# Substitutions in a nanobody designed against a cupin protein

The target is a cupin type-2 domain-containing protein from Peptidiphaga gingivicola.

Target sequence: MFPRGDRLPEGTFTGAAYLYPLEDNDLLNAGAVTFEPGARNNWHAHPVAQLLVVTAGEALCKEEGKPAVRVRTGESAYTPAGVRHWHGAVPDAEMTHVAVTLKGPDGPVEWGRPVTDEEYAQAAAEAV

Starting nanobody, numbered sequentially along the chain: EVQLVESGGGLVQAGGSLRLSCVASGITYKLYVAAWYRQPPGNERDWVATILFGGIAYADSVKGRFTVSRDNAKNTLYLQMNSLEPEDTATYYCWDGRSKIWGQGTLVTVSS

In silico complex, binder last:
């Protein structure tokens, strides 16, 4: 569906991930992000809300303090402002989602630590 | 042909500041994903900071001291380094996510 795009560096991702830009304006940015199997971003929080729409494969999405969930092709995940979370591909398949991130006067994304292999494995085991 | 050229390195005393530049040439696209890395003498290359389409991320060791910015009209990335410490001594490299090309590096030496 989308070109693979730019390789994302390791500092905020574990495993290989790629960004294809779709839109960038004063209100929002949107990009298609492709994760190789097992790849995921670090824990992070957006100053404003983010919507993910899975367009291929299956995602794992984890909010701090909640069980991880699987998000399948054609499904979406919504993350409110300030909620620490991460997302990525399931262990055995590539995943692509469109990420729509709302902009506001507030500061940048708060990137946190990498998601450990142990945390990722727990999320994969518990997600439904 | 894509080329990235870093400049602005030099010798600076602890507590000082430097601004590095990375000029991209030969590109037909905007630098949506780019990063700064550094290689301390005798050590492996370490990630420093990433400028992304949707934000900026910093390594914990440089948060609050280093700032990344870009000027798309000049195809240039900047790394503003403040409150420099001797452990910041390294060759600093920029990297482009589209081409996956590295710059040749610029040496920063921080003396005590």
């Amino acid at each position: 569906m989308f070109p693979r795009g730019d390789r994302l560096p390791e500092g905020t991702f574990t495993g290989a991930a790629y960004l294809y830009p779709l839109e960038d304006n004063d209100l929002l940015n949107a990009g298609a992000v492709t994760f190789e199997p097992g790849a995921r971003n670090n824990w992070h929080a957006h100053p404003v809300a983010q919507l993910l729409v899975v367009t291929a494969g299956e995602a794992l999405c984890k909010e701090e303090g909640k069980p991880a969930v699987r998000v399948r092709t054609g499904e979406s995940a919504y993350t409110p402002a300030g909620v620490r979370h991460w997302h990525g591909a399931v262990p055995d398949a590539e995943m692509t989602h469109v990420a729509v991130t709302l902009k506001g006067p507030d500061g940048p994304v708060e990137w946190g630590r990498p998601v450990t292999d142990e945390e990722y494995a727990q999320a994969a085991a518990e997600a439904v | 042909e894509v080329q990235l050229v870093e400049s602005g390195g030099g010798l600076v005393q602890a507590g000082g500041s430097l601004r590095l530049s990375c000029v991209a040439s030969g590109i037909t696209y905007k630098l949506y994903v780019a990063a700064w890395y550094r290689q301390p003498p005798g050590n492996e290359r370490d990630w420093v900071a990433t400028i992304l389409f949707g934000g900026i991320a910093y390594a914990d060791s440089v948060k609050g001291r280093f700032t990344v910015s870009r000027d798309n009209a000049k195809n240039t990335l900047y790394l503003q380094m403040n409150s420099l410490e001797p452990e910041d001594t390294a060759t600093y490299y920029c990297w482009d996510g589209r081409s996956k090309i590295w710059g040749q590096g610029t040496l920063v030496t921080v003396s005590s």

Every structure and outcome here comes from computational prediction, with nothing measured in an assay.

Variant 1. V33W replaces the binder's Val33, a CDR1 residue nestled against the target's Asp6, Leu8, Pro9 and Leu19. Set against the starting design, our first incumbent, this variant is predicted to be a far weaker binder. No reliable pose emerges, which suggests that tryptophan is too bulky for the site.

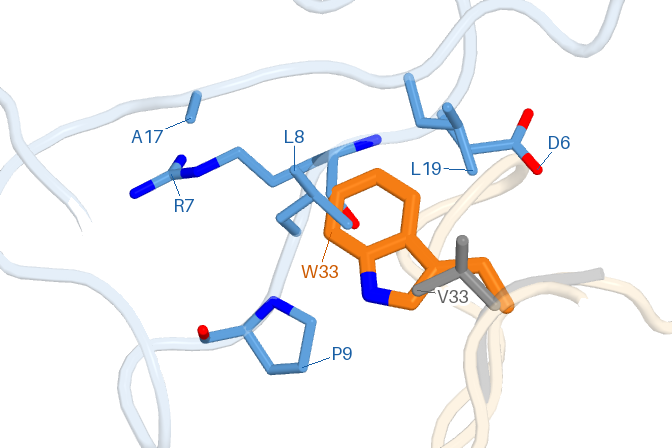
V33W laid onto the earlier pose, with the old side chain gray, the new one orange, and target residues including Asp6, Leu8, Pro9 and Leu19 blue. Each close-up shows one of several predicted models, with close polar atoms joined by dashes; some don't hold up in repeat predictions, and the text doesn't count them.

Variant 2. Y32N and A35D alter two CDR1 residues that rest on the target's Pro21 and Pro9, respectively. The pair pushes predicted binding sharply downward. The pose becomes uncertain; polar side chains may be poor partners for these proline rings, though neither substitution is isolated.

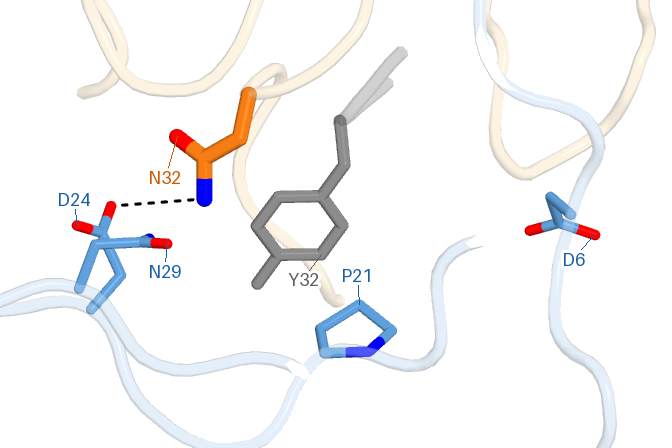
Y32N with target residues Asp6, Pro21, Asp24 and Asn29.

Variant 3. T50M lengthens a CDR2 side chain that sits against the target's Pro9. The variant's modelled engagement with the target fades. It cannot be placed with confidence, and perhaps long, flexible methionine fits less well than compact, branched threonine.

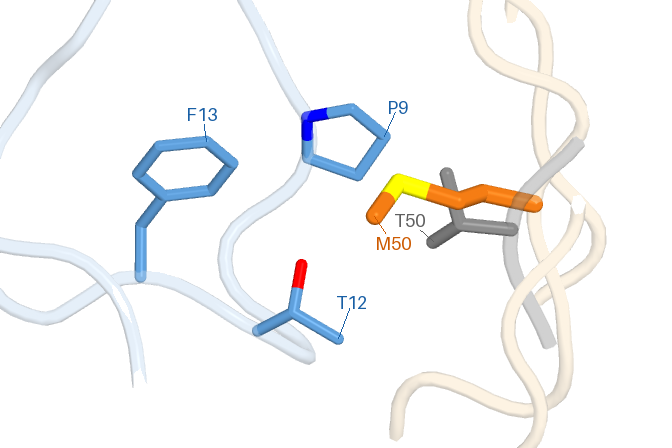
T50M with target residues Pro9, Thr12 and Phe13.

Variant 4. G97K replaces a CDR3 glycine whose backbone hydrogen-bonds to the backbone of the target's Arg7. Predicted affinity turns out much lower. No dependable pose is found, plausibly because such a close backbone approach leaves little room for a large side chain.

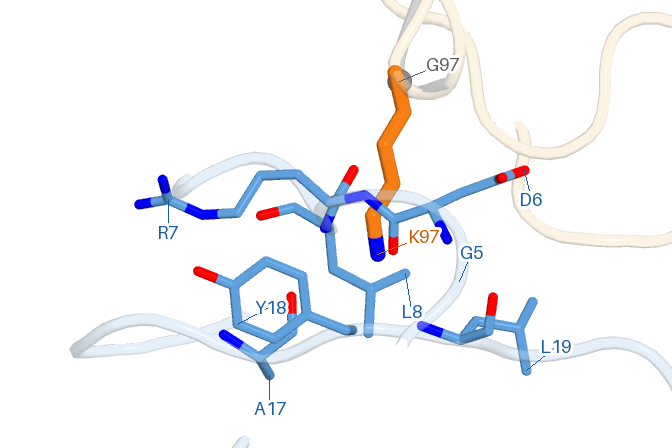
G97K laid onto the earlier pose, with target residues including Asp6, Arg7 and Leu8.

Variant 5. A35S changes the alanine on the target's Pro9, while I56L changes a CDR2 residue that grazes the target's Val109 and Trp111. The computed binding outlook is neutral, so the starting design stays. Ser35 only brushes Pro9, Leu56 remains peripheral, and the binder's Tyr37 loses its hydrogen bond to the target's Glu10, apparently at little cost.

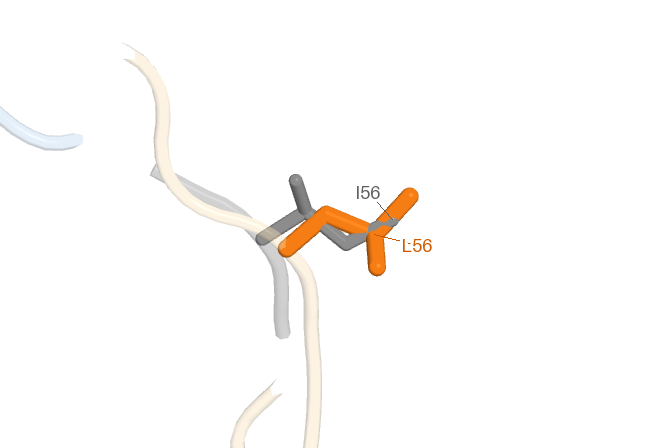
I56L, with no target residue near enough to draw.

Variant 6. K100E reverses the charge of a CDR3 residue that scarcely reaches the target's Arg7. Given this substitution, the nanobody is expected to bind far better, and the variant becomes the incumbent. Glu100 lies against Arg7 and forms a salt bridge with it, probably turning a repulsion between positive charges into an attraction.

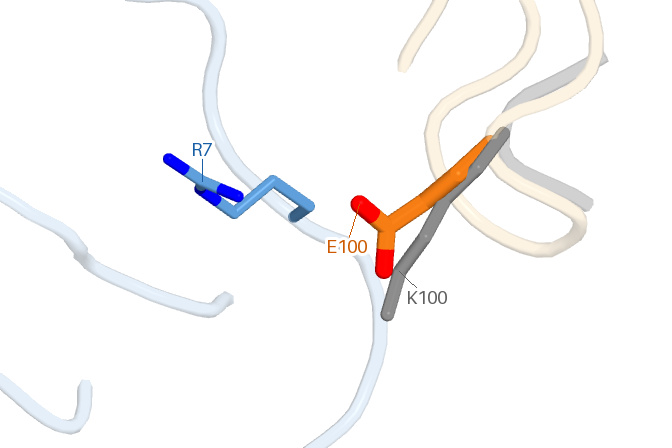
K100E with the target's Arg7.

Variant 7. Y32T removes the aromatic ring on the target's Pro21, and V33L enlarges the valine among the target's Asp6, Leu8, Pro9 and Leu19. Against the incumbent, this is a far weaker binder in the prediction. Without a trustworthy pose, the cause could be lost ring contact, crowding by leucine, or both.

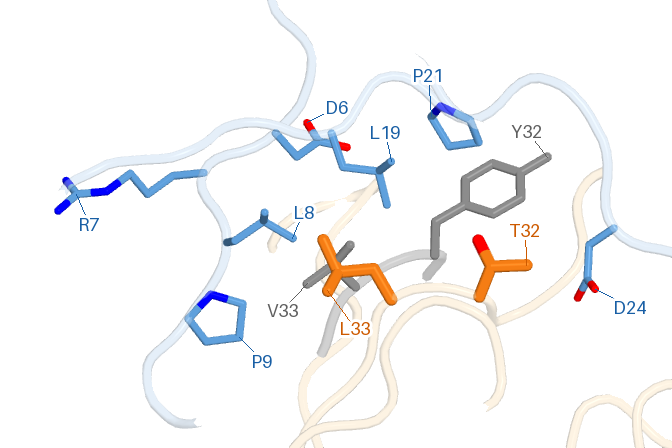
Y32T and V33L with target residues including Asp6, Leu8, Pro9, Leu19 and Pro21.

Variant 8. V33N puts a polar amide in place of that same valine and its largely hydrophobic contacts. The substitution pushes modelled binding downward. Asn33 hydrogen-bonds to the target's Asp6 but lets go of Leu8, Pro9 and Leu19, while the binder's Phe53 loses the target's Asn29 and Ala30. The new bond seemingly cannot repay the lost packing.

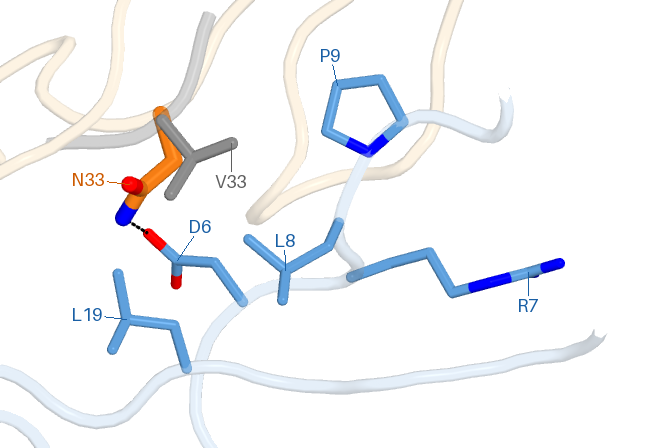
V33N with target residues Asp6, Arg7, Leu8, Pro9 and Leu19.

Variant 9. A35Y enlarges the alanine on the target's Pro9, and E100I removes the salt-bridge partner of the target's Arg7. Predicted engagement fades dramatically. No pose is convincing; tyrosine may crowd the proline, and isoleucine cannot complement arginine's charge.

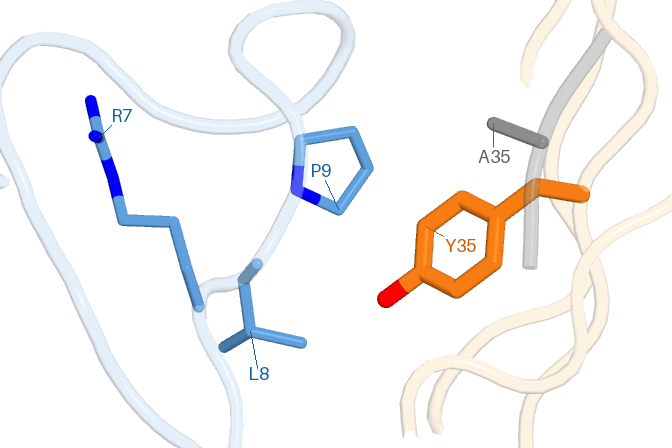
A35Y with target residues Arg7, Leu8 and Pro9.

Variant 10. V33K brings a long, charged side chain to the valine's place by the target's Asp6, Leu8, Pro9 and Leu19. Computed affinity turns out far lower. The complex has no settled pose, and burying lysine among hydrophobic residues probably costs more than Asp6 could offer in return.

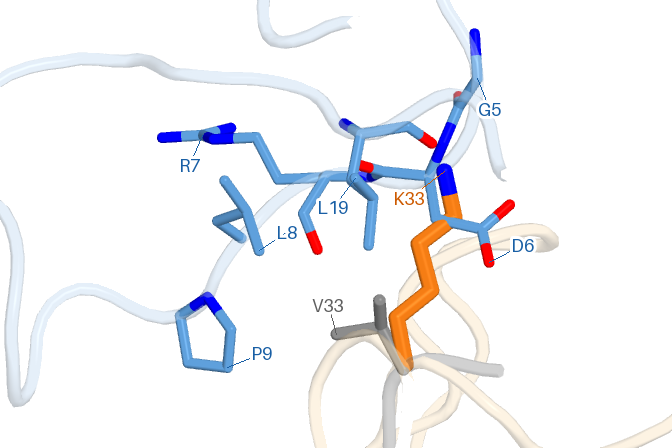
V33K laid onto the earlier pose, with target residues including Asp6, Leu8, Pro9 and Leu19.

Variant 11. L52I and I56T both fall in CDR2, where the incumbent's Leu52 skims the target's Leu8 and its Ile56 makes no consistent contact. The predicted binding outlook is positive, and both are carried forward. Ile52 now presses against Leu8, while Thr56 grazes the target's Trp111. Isoleucine's branching may fit better, although Thr56 could contribute too.

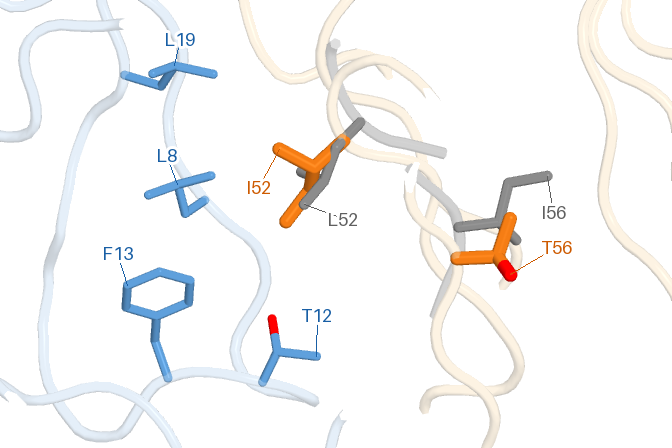
L52I and I56T with target residues Leu8, Thr12, Phe13 and Leu19.

Variant 12. R98N replaces a CDR3 arginine that forms a salt bridge with the target's Asp6. With this substitution, the nanobody is expected to bind about the same, so Arg98 stays. Asn98 still touches Asp6 and hydrogen-bonds to it, suggesting that a neutral polar partner is enough.

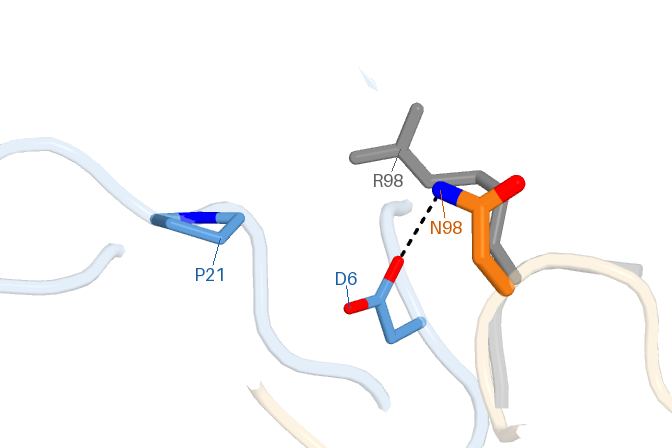
R98N with target residues Asp6 and Pro21.

Variant 13. A34V changes a CDR1 residue with no lasting target contact, and G54D changes a CDR2 glycine that brushes the target's Pro108. The variant is a stronger predicted binder than the incumbent and takes its place. Asp54 meets Pro108 and forms a salt bridge with the target's Lys103, which may outweigh repulsion from the target's nearby Asp24. Val34 stays off the interface, but an indirect contribution is possible.

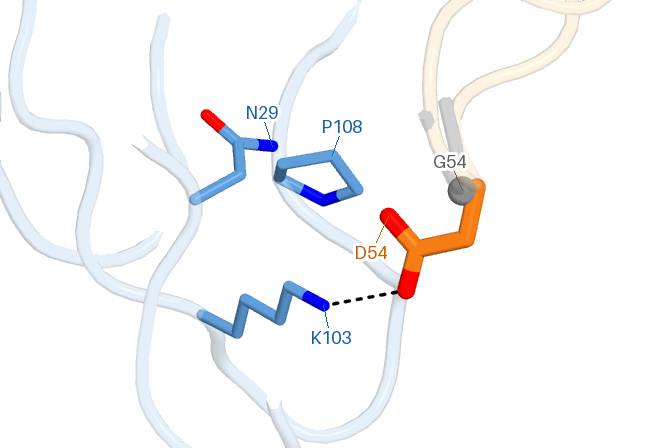
G54D with target residues Asn29, Lys103 and Pro108.

Variant 14. I52G removes the side chain on the target's Leu8, and E100K restores lysine where glutamate contacts the target's Arg7. Together they push computed binding steeply downward. Gly52 loses contact, Lys100 hardly reaches Arg7, and the binder's Val33 parts from the target's Leu19. Lost packing and renewed repulsion probably outweigh the contacts that the binder's Phe53 gains with the target's Asn29 and Gly31.

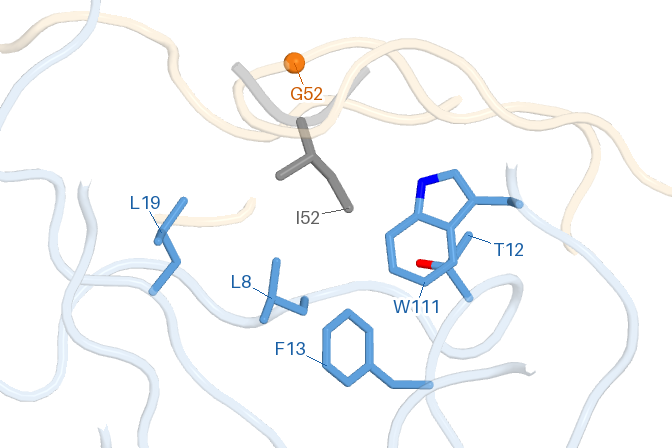
I52G with target residues including Leu8, Phe13 and Trp111.

Variant 15. I52L reverts the residue on the target's Leu8, while G97Y replaces the glycine bonded to the backbone of the target's Arg7. Modelled engagement falls away sharply. Leu52 shifts to the target's Phe13 and Trp111, and Tyr97 touches Asp6, Arg7 and Pro9 without the backbone bond. The binder's Val33 and Ala35 also lose contacts, so tyrosine may be wedging the surfaces apart, though its effect is not isolated.

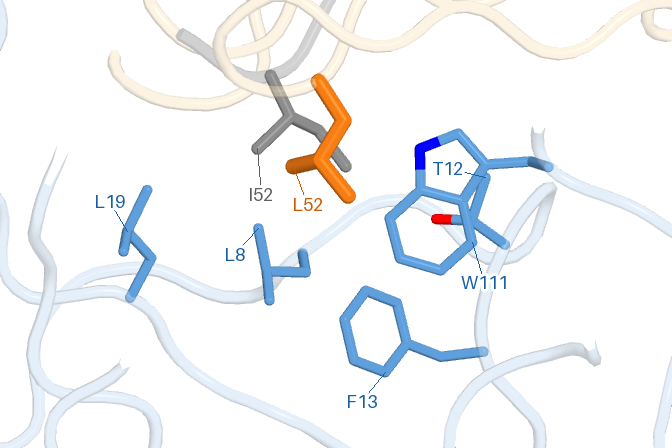
I52L with target residues including Leu8, Phe13 and Trp111.

Variant 16. A35T and T50I modestly enlarge two residues that rest on the target's Pro9. Predicted affinity is essentially unchanged, and the incumbent stays. Ile50 keeps Pro9 and adds the target's Gly11. The binder's Thr35 and Trp95 ease off Pro9 as its Ile52 moves onto it, so gains and losses may cancel.

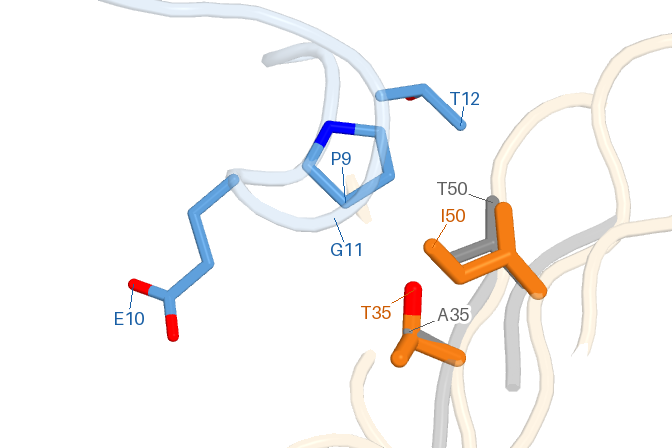
A35T and T50I with target residues Pro9, Glu10, Gly11 and Thr12.

Variant 17. V33L, now alone, adds a carbon to the side chain contacting the target's Asp6, Leu8, Pro9 and Leu19. The computed binding outlook is negative. Leu33 keeps only Leu8 and Pro9, and the binder's Gly97 loses its backbone bond to the target's Arg7. Despite new polar contacts from the binder's Lys30 and Tyr32, even this little extra bulk appears to disturb the fit.

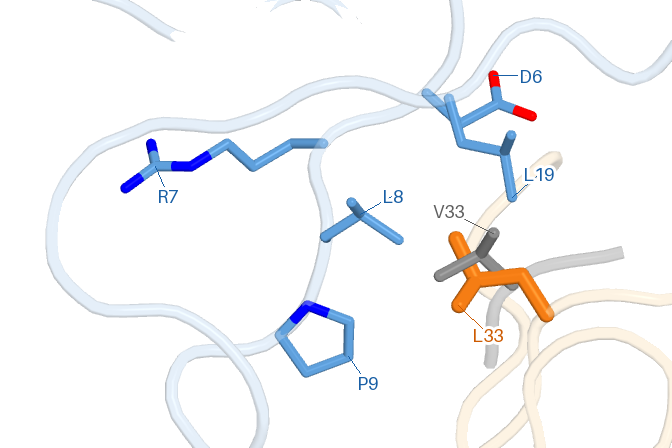
V33L with target residues Asp6, Arg7, Leu8, Pro9 and Leu19.

Variant 18. F53T removes a CDR2 ring that spans the target's Leu19, Pro21, Asp24, Asn29 and Ala30, and R98F replaces the arginine on the target's Asp6. Given both, the nanobody is expected to bind far worse. Thr53 reaches only Asp24, while Phe98 still touches Asp6 but offers no polar group. Losing the broad aromatic contact is a plausible cause, though either substitution could contribute.

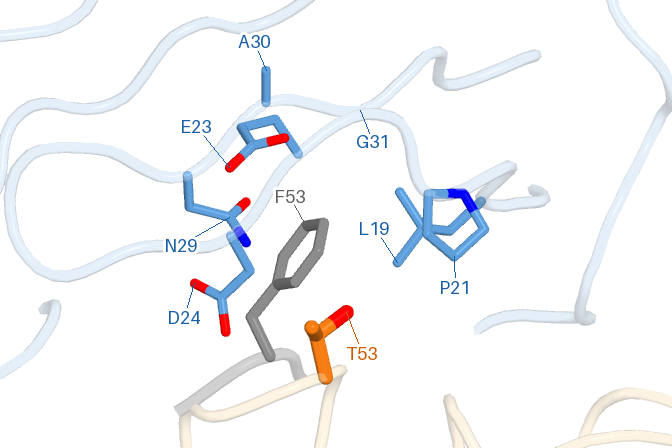
F53T with target residues including Leu19, Pro21, Asp24, Asn29 and Ala30.

The best design overall is variant 13, which carries A34V, L52I, G54D, I56T and K100E. It has a confidently modelled interface and is predicted to bind far better than the starting nanobody.

Final sequence: EVQLVESGGGLVQAGGSLRLSCVASGITYKLYVVAWYRQPPGNERDWVATIIFDGTAYADSVKGRFTVSRDNAKNTLYLQMNSLEPEDTATYYCWDGRSEIWGQGTLVTVSS

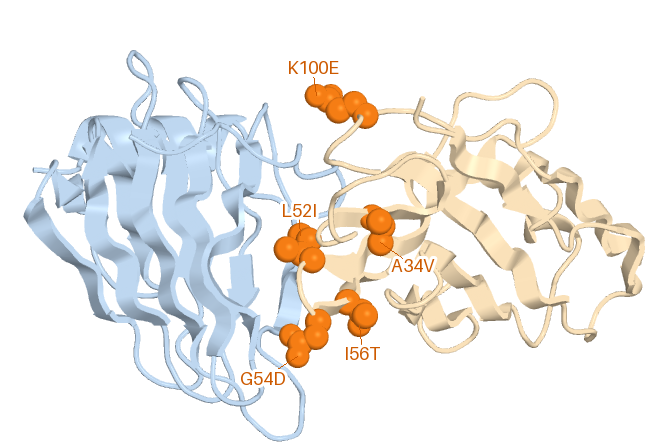
The final complex, with the target pale blue, the binder pale orange, and side chains that differ from the start as orange spheres.

So what does this target want? The predictions favor a close fit around its loop from Asp6 to Gly11, supported by the binder's Tyr37, Trp47 and Trp95. That means valine at binder position 33, where every replacement tried fares worse, and glycine at 97 for the backbone bond. Small residues appear to suit position 35, and threonine or isoleucine position 50. The aromatic Tyr32 and Phe53 and the branched Ile52 look worth keeping, although that evidence comes from paired substitutions.

Around this core, the predictions favor acidic binder residues facing the target's positive charges: most clearly Glu100 by Arg7, and probably Asp54 by Lys103. Binder position 98 accepts either arginine or asparagine beside the target's Asp6. The things to avoid are extra bulk or polarity at 33, large side chains at 97, methionine at 50 and a positive charge at 100.